The site on bacterial RimI, the ribosomal protein S18 acetylase, posed a problem of mixed chemistry. Its strands placed small polar side chains among hydrophobic ones, and its loops carried several acidic groups. A helical minibinder had to cover the nonpolar surface while compensating any polar groups that it stripped of water.

The target sequence was: MTAGQDSQIPTGSRTDGASLNDPQRDMTVSVMLADYHDPVHAKALVDLLDAYASDPAGGGEGLCDDVKRGLIPAMASRPDAFSVLAWECLSEDGGLRPIGLINCFEGFSTFAARPLINVHDVAVLPGYRGRGVAQAMLARVEEEARRRGACKLTLEVLEGNQPAMRLYQREGFAPYSLDPAWGTAVMMQKPL

The 63-residue starting binder was: SEEKRERFKEVVREALKEYSTSPTPEEAARKLKELKAKVPPGEKNIRKAFDTLIEAAERRIAR

A model of the two together, with the target as the first chain:
Amino acid sequence: MTAGQDSQIPTGSRTDGASLNDPQRDMTVSVMLADYHDPVHAKALVDLLDAYASDPAGGGEGLCDDVKRGLIPAMASRPDAFSVLAWECLSEDGGLRPIGLINCFEGFSTFAARPLINVHDVAVLPGYRGRGVAQAMLARVEEEARRRGACKLTLEVLEGNQPAMRLYQREGFAPYSLDPAWGTAVMMQKPL
Amino acid sequence: SEEKRERFKEVVREALKEYSTSPTPEEAARKLKELKAKVPPGEKNIRKAFDTLIEAAERRIAR
């Protein structure tokens, strides 16, 4: 349940849905679990999330300074949090650019008595969308989820975000329901 | 150039694979140094890419 949990940072995320089914084109990209204690990884996560939050689709305003300073320390203190980073190695100077992130939180399926992994944020820099980056990051998330013994991945996505919807459907996500006669689950929130 | 960009991608793809999939940062650094040794000295951007990845792996060792 990632959609709508932060009014400034939409859940369900922006994706690389502009170009479909070309995961191997021009890939000098590496995907890995983030190390929250590596200051380079921590900065990359904050910068990518800030860029996403600044995008009109992300609310149009960046992260406040308190969030920028406190986010990664807070996530690092939680055993249920993990993130994936995507990096491009630049041909111009051999430098390493962070180009995408996924933030995840472990939850629990009471019906399965097993963990689940909620995919909270999926963000890819605009110039890198449609090139398979989100798909590669989701594959790494799935690998980590299996290592944790999770029985499923969950996410929230705005139904109007068709590129994200298409990506998630291709990746095997479907609306959640028990008995179809009762419809599908919706995400609801109550500010405190 | 386009030819130079394709050469970069071809060689650096292997380096990125070793960086992300080696079991330890020590092994990643070792394998990257071995691969870098095969890169001609005139390939400045490719050699810089290896240096960047080696430094990243070595930073993970130090923490």

All structures and outcomes described here were computed, with each verdict resting on a modelled interface rather than on an experiment.

Initially, the binder's first helix lay across the target's strands, and its third helix reached the acidic loops. Each mutant was made from, and compared with, the best design so far, termed the current lead.

N45Q+R59Y reduced predicted binding. Binder Asn45 had hydrogen-bonded to the backbone of target Ser91 and Glu92, while binder Arg59 had paired with target Asp38 and touched Val40. The mutant could not be placed reliably, but lengthening the amide and removing the positive charge may have disturbed both ends of the third helix.

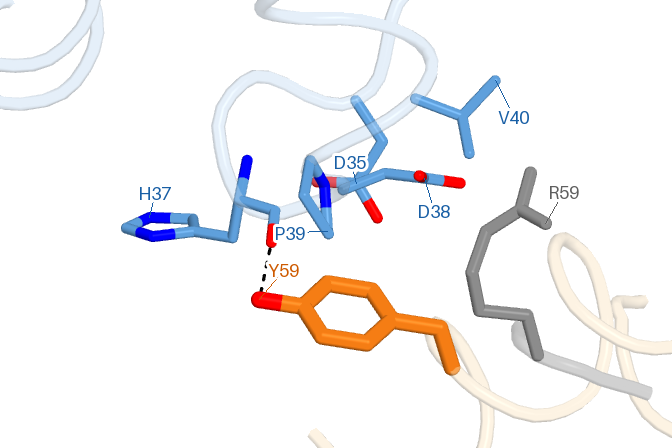
R59Y near target Asp38 and Val40, with the old side chain in gray, the new one in orange and target residues in blue. In every panel, a dashed line is a polar contact in that particular model; the text counts only contacts that most of the models share.

L16V+Y19M underperformed in silico. In the binder's first helix, Leu16 had covered target Thr28, Val29, Ser30 and Cys89, and binder Tyr19 had rested against target Met32. No dependable arrangement emerged, although a shorter valine and the loss of an aromatic ring plausibly left the strands less well covered.

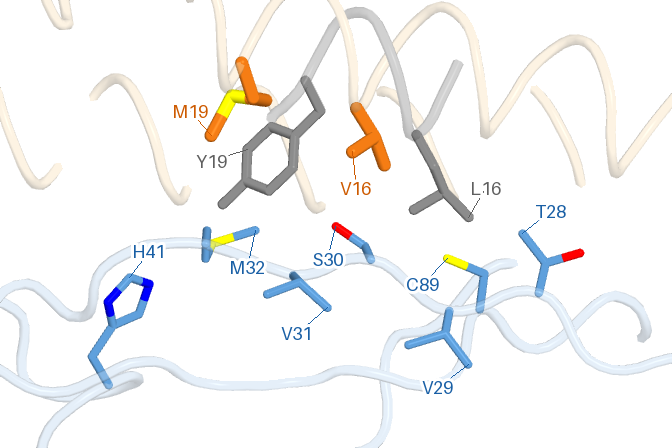
L16V+Y19M beside target Thr28, Ser30, Met32 and Cys89.

With R5K+F8M+L53A, predicted binding fell. Binder Phe8 had nestled among target Thr28, Cys89, Leu90, Ser91 and Gly94, and binder Leu53 had met target Leu96, whereas binder Arg5 only grazed target Ser91. Lost hydrophobic packing seemed a likely cause, but the new geometry was uncertain.

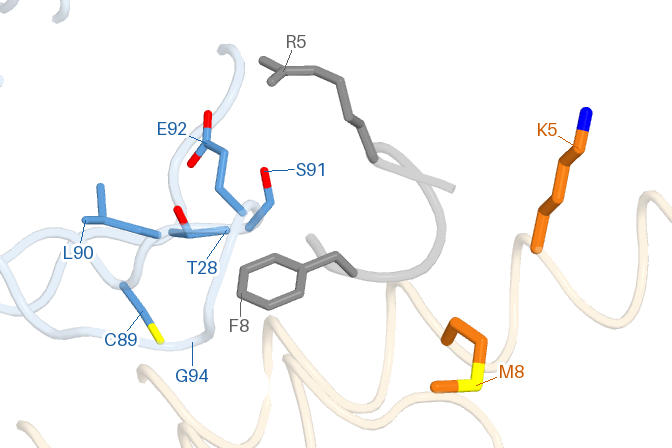
R5K+F8M, overlaid on the earlier pose, near target Thr28, Cys89 and Ser91.

K9F+K36L lowered predicted binding. Binder Lys9 had lain against target Asp26 and Thr28, while Lys36, in the binder's second helix, had no persistent target contact. Both mutations exchanged a charge for a hydrophobic group, and without a trustworthy complex neither could be singled out.

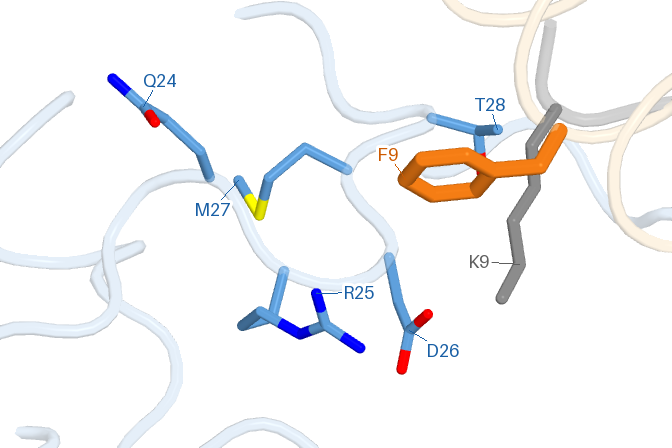
K9F, overlaid on the earlier pose, beside target Asp26, Met27 and Thr28.

K9F+E14P greatly improved predicted binding and became the current lead. Binder Phe9 contacted target Asp26 and Met27, while binder Pro14 made no lasting contact. Elsewhere, binder Arg13 settled against target Thr28, and binder Tyr19 and Ser20 gained hydrogen bonds to target His41 and Ser30, respectively. Packing was lost between binder Phe8, Lys48 and Arg63 and their respective target partners Thr28, Asp93 and His37.

Because the preceding mutant also carried K9F, phenylalanine alone was an unlikely explanation. Proline lacks a backbone amide hydrogen and can bend a helix, so it may have repositioned the first helix against the strands, although it was never tested alone.

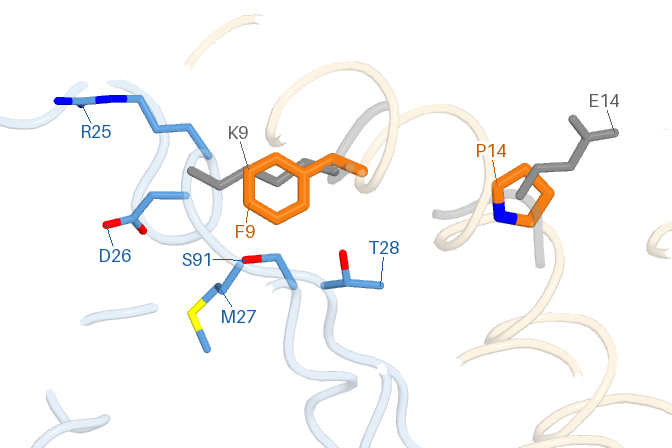
K9F+E14P with target Asp26, Met27 and Thr28.

F9K+S20A underperformed the current lead in silico. The restored binder Lys9 touched target Thr28, and binder Phe8 and Arg63 regained their earlier packing. Binder Ala20, however, had no hydroxyl to bond with target Ser30 and only brushed Met32. That missing hydrogen bond may have outweighed the recovered contacts.

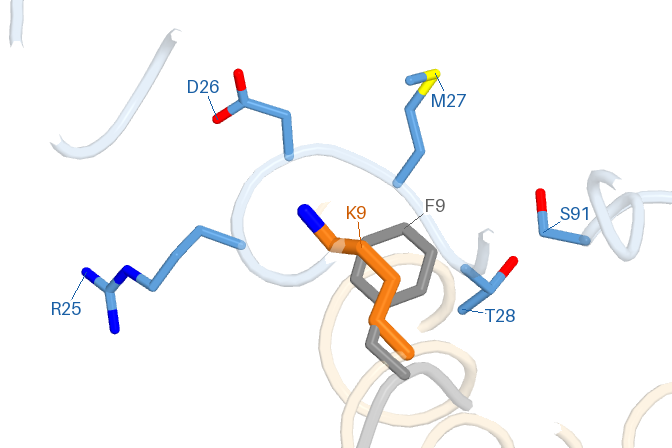
F9K near target Asp26, Met27 and Thr28.

V12Y+R59K+R60Y sharply reduced predicted binding. Binder Val12 had sat against target Cys89, and binder Arg59 and Arg60 had formed salt bridges with target Asp38 and Asp35, respectively. The mutant's placement was unresolved. Tyrosine may have crowded position 12 and could not supply a charge at 60, while lysine kept the charge at 59 but lacked arginine's forked hydrogen-bonding group.

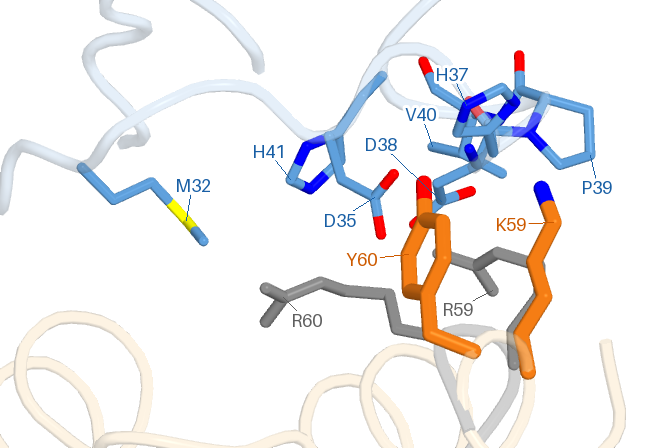
R59K+R60Y, superposed on the earlier pose, near target Asp35, Asp38 and Val40.

For R13K+R60Y, the loss in predicted binding was large. Binder Arg13 had hydrogen-bonded to the backbone of target Gln24, Arg25 and Met27, a network that lysine might span less readily. The salt bridge from binder Arg60 was again forfeited, and no reliable structure was available to distinguish these explanations.

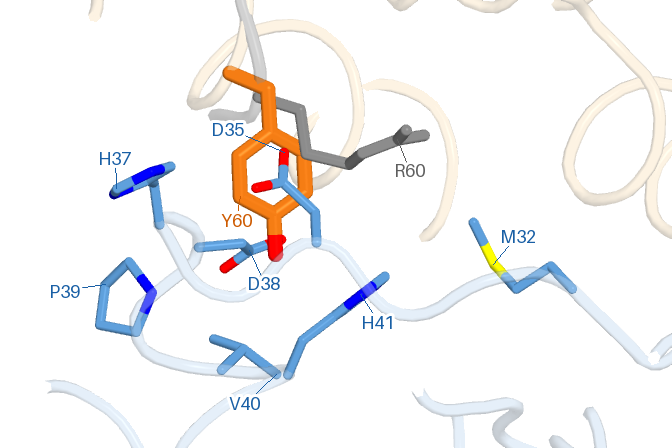
R60Y, superposed on the earlier pose, beside target Asp35, His37 and Asp38.

E6R+F9K+R13H outperformed the current lead in silico, and all three mutations were carried forward. Where phenylalanine had offered only packing, binder Lys9 hydrogen-bonded to the backbone of target Gln24 and Arg25 while lying along Arg25, Asp26 and Met27. It thus took over part of the role of binder Arg13, whose replacement, His13, stayed against target Thr28 and bonded to the backbone of Val29.

Binder Val12 and Arg60 gained packing against target Thr28 and Asp35, respectively, while binder Arg59 lost packing against target Asp38 but kept the salt bridge. Binder Arg6 had no stable partner. Sharing the target's backbone between two side chains may have produced the gain, which would suggest that the value of lysine at position 9 depended on its neighbours.

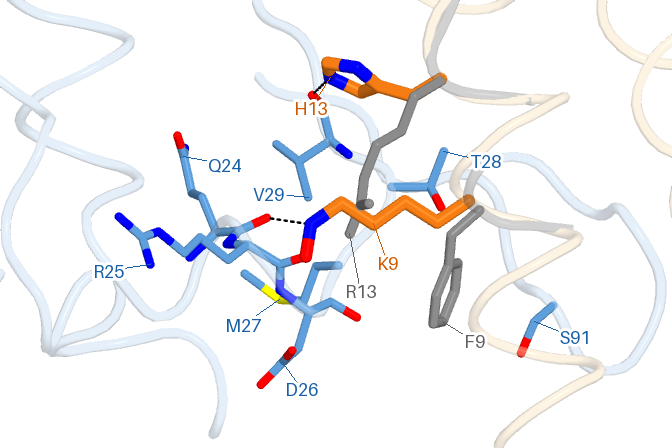
F9K+R13H alongside target Gln24, Arg25, Thr28 and Val29.

F8M+R60V fared far worse in silico. A flexible methionine replaced the binder's ring beside target Cys89 and Gly94, and valine could not form the salt bridge to target Asp35. Either change might explain why no well-defined complex was obtained.

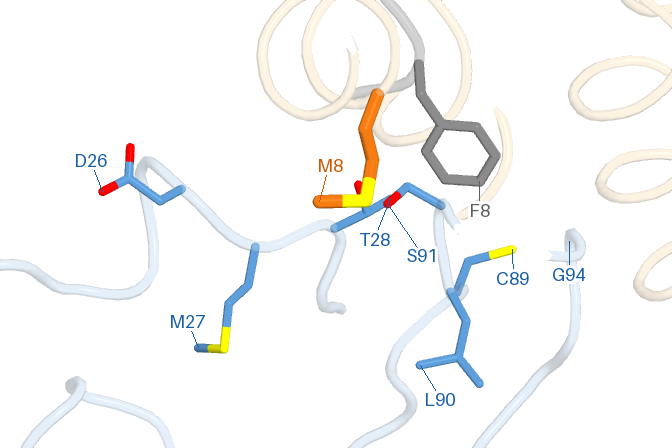
F8M, overlaid on the earlier pose, among target Thr28, Cys89 and Gly94.

S20V+N45D+R63E strongly reduced predicted binding. Valine removed the binder hydroxyl that had engaged target Ser30, and aspartate lacked the amide donor that binder Asn45 could offer the backbone of target Ser91 and Glu92. Binder Arg63 had only skimmed target His37. Adding two carboxylates near acidic loops may also have caused repulsion, though their positions were uncertain.

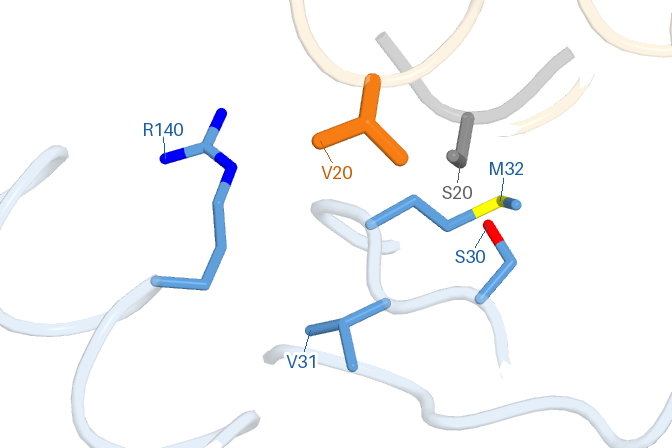
S20V beside target Ser30, Val31 and Met32.

F8I+K17R+R59Q underperformed by a wide margin in silico. Isoleucine replaced the flat ring of binder Phe8 with a branched group, and glutamine removed the charge facing target Asp38. Binder Lys17 had scarcely reached target Ser30 and seemed a less likely cause, but the model was too uncertain to confirm this.

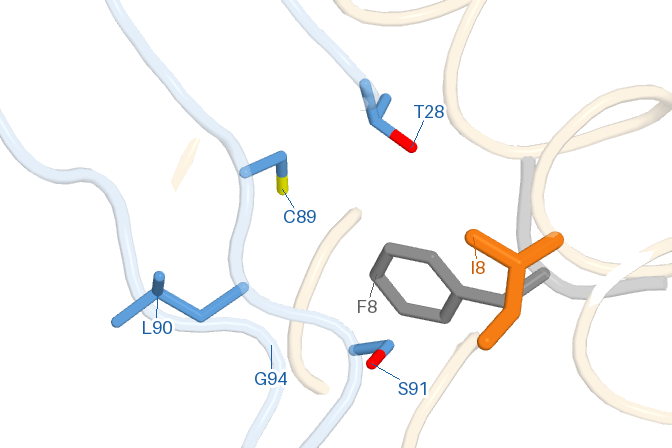
F8I, superposed on the earlier pose, near target Cys89, Leu90 and Gly94.

Predicted binding dropped steeply with R5H+F8V+A49T. Binder Arg5 had been peripheral, but valine probably underfilled the space held by binder Phe8. Binder Ala49 had approached target Gly94 closely, perhaps leaving no room for threonine. The new contacts could not be established.

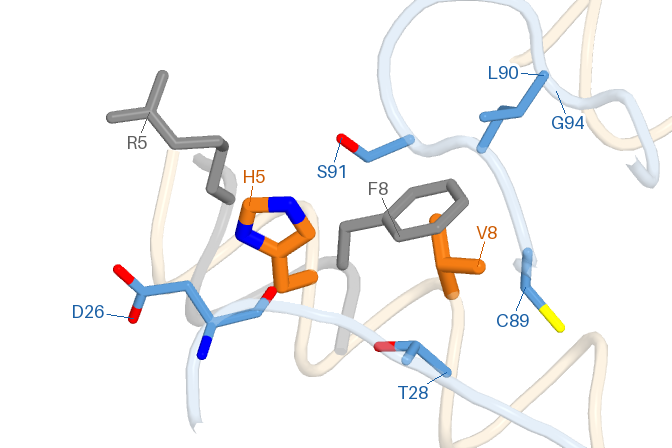
R5H+F8V with target Thr28, Cys89 and Ser91.

V12Q+L16I+A49L gave much weaker predicted binding. Glutamine introduced a longer, polar group where binder Val12 had met target Thr28 and Cys89. Isoleucine reshaped the side chain lying over target Thr28 to Ser30, and leucine added bulk opposite target Gly94. Poor steric fit was a reasonable inference, although no settled binding mode showed it.

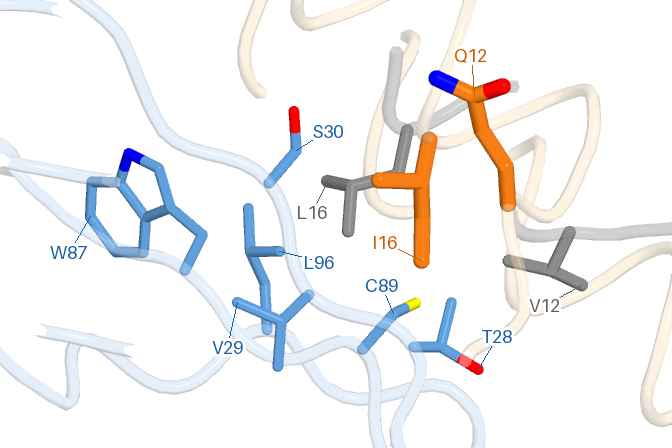
V12Q+L16I, overlaid on the earlier pose, near target Thr28, Ser30 and Cys89.

F8Y+V12F+K48L fell far behind the current lead in silico. Binder Lys48 had made only glancing contact with target Asp93 and Gly94, whereas the other mutations enlarged two side chains that shared target Thr28 and Cys89. The complex was poorly defined, but crowding there would fit the result.

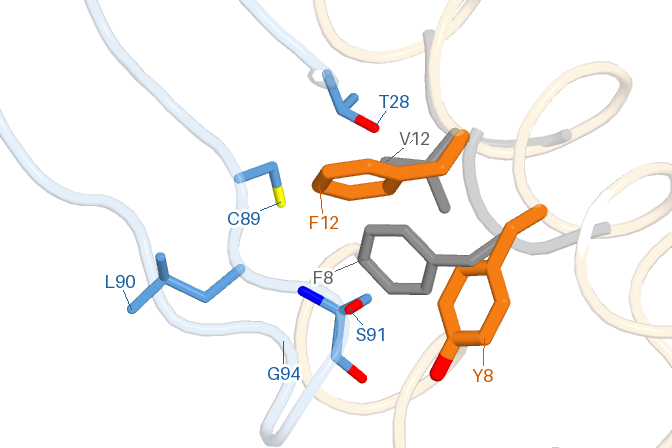
F8Y+V12F, superposed on the earlier pose, beside target Thr28, Cys89 and Gly94.

With L16I+S20A+N45Y, predicted binding was greatly reduced. The binder lost the hydroxyl directed at target Ser30 and the amide directed at the backbone of target Ser91 and Glu92, while its leucine over the strand changed shape. With no credible placement, these effects could not be separated.

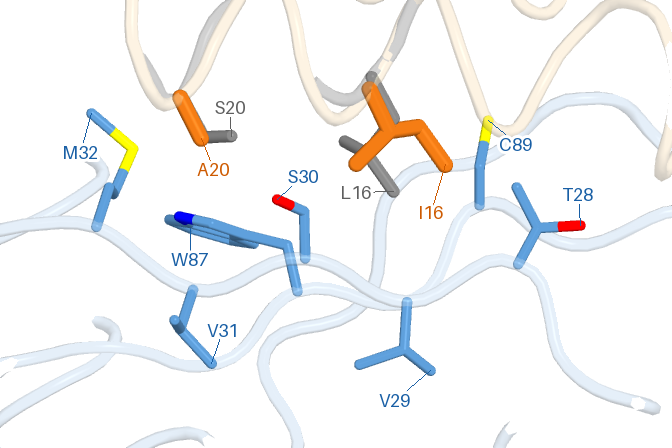
L16I+S20A, overlaid on the earlier pose, along target Thr28, Ser30 and Met32.

R5Y+K9H+L16N underperformed severely in silico. Histidine may have been too short to reach the backbone of target Gln24 and Arg25 as binder Lys9 had, and asparagine put a polar group in place of the hydrophobic binder Leu16. Binder Arg5 had contributed little contact. The mutant's orientation remained undetermined.

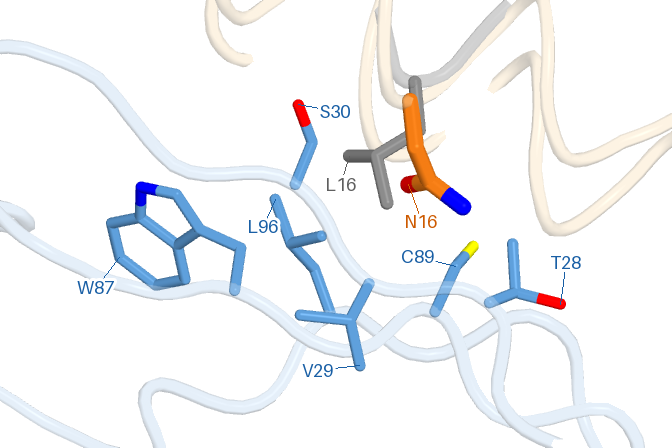
L16N, superposed on the earlier pose, near target Thr28, Val29 and Ser30.

The best design overall came from the E6R+F9K+R13H mutant and, with Lys9 restored, differed from the start by E6R+R13H+E14P. Its interface was confidently modelled, and its predicted binding was far better than that of the starting binder.

Its sequence was: SEEKRRRFKEVVHPALKEYSTSPTPEEAARKLKELKAKVPPGEKNIRKAFDTLIEAAERRIAR

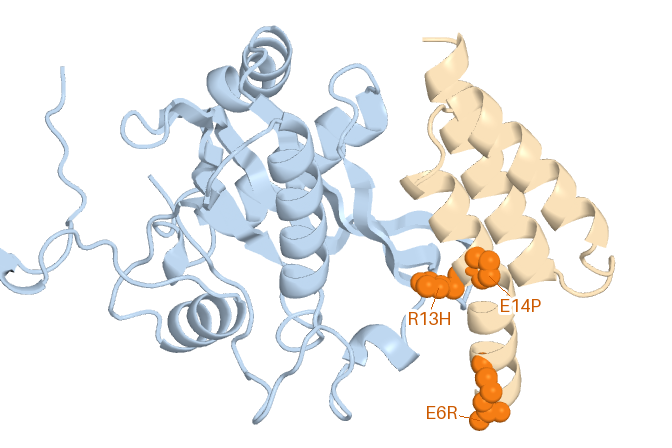
The final complex, with the target in pale blue, the binder in pale orange and the side chains changed by E6R+R13H+E14P as orange spheres.

The predictions favored a binder with a closely fitted hydrophobic centre: aromatic Phe8, compact Val12 and aliphatic Leu16 over the target's strands, with a small Ala49 facing target Gly94 and binder Leu53 covering target Leu96. Around this centre, they favored hydrogen bonds from binder Lys9, His13, Asn45 and Thr52 to the target's backbone, and from binder Tyr19 and Ser20 to target His41 and Ser30. Binder Arg59 and Arg60 supplied positive charges for target Asp38 and Asp35, and binder Pro14 accompanied the large gain without a steady contact of its own. Since mutations always came in groups, each individual preference remained an inference. On that evidence, the changes to avoid were replacing the binder's Phe8, enlarging its Val12 or Ala49, reshaping its Leu16, and removing the hydrogen-bond donors at positions 20 and 45 or the arginines facing the acidic loop.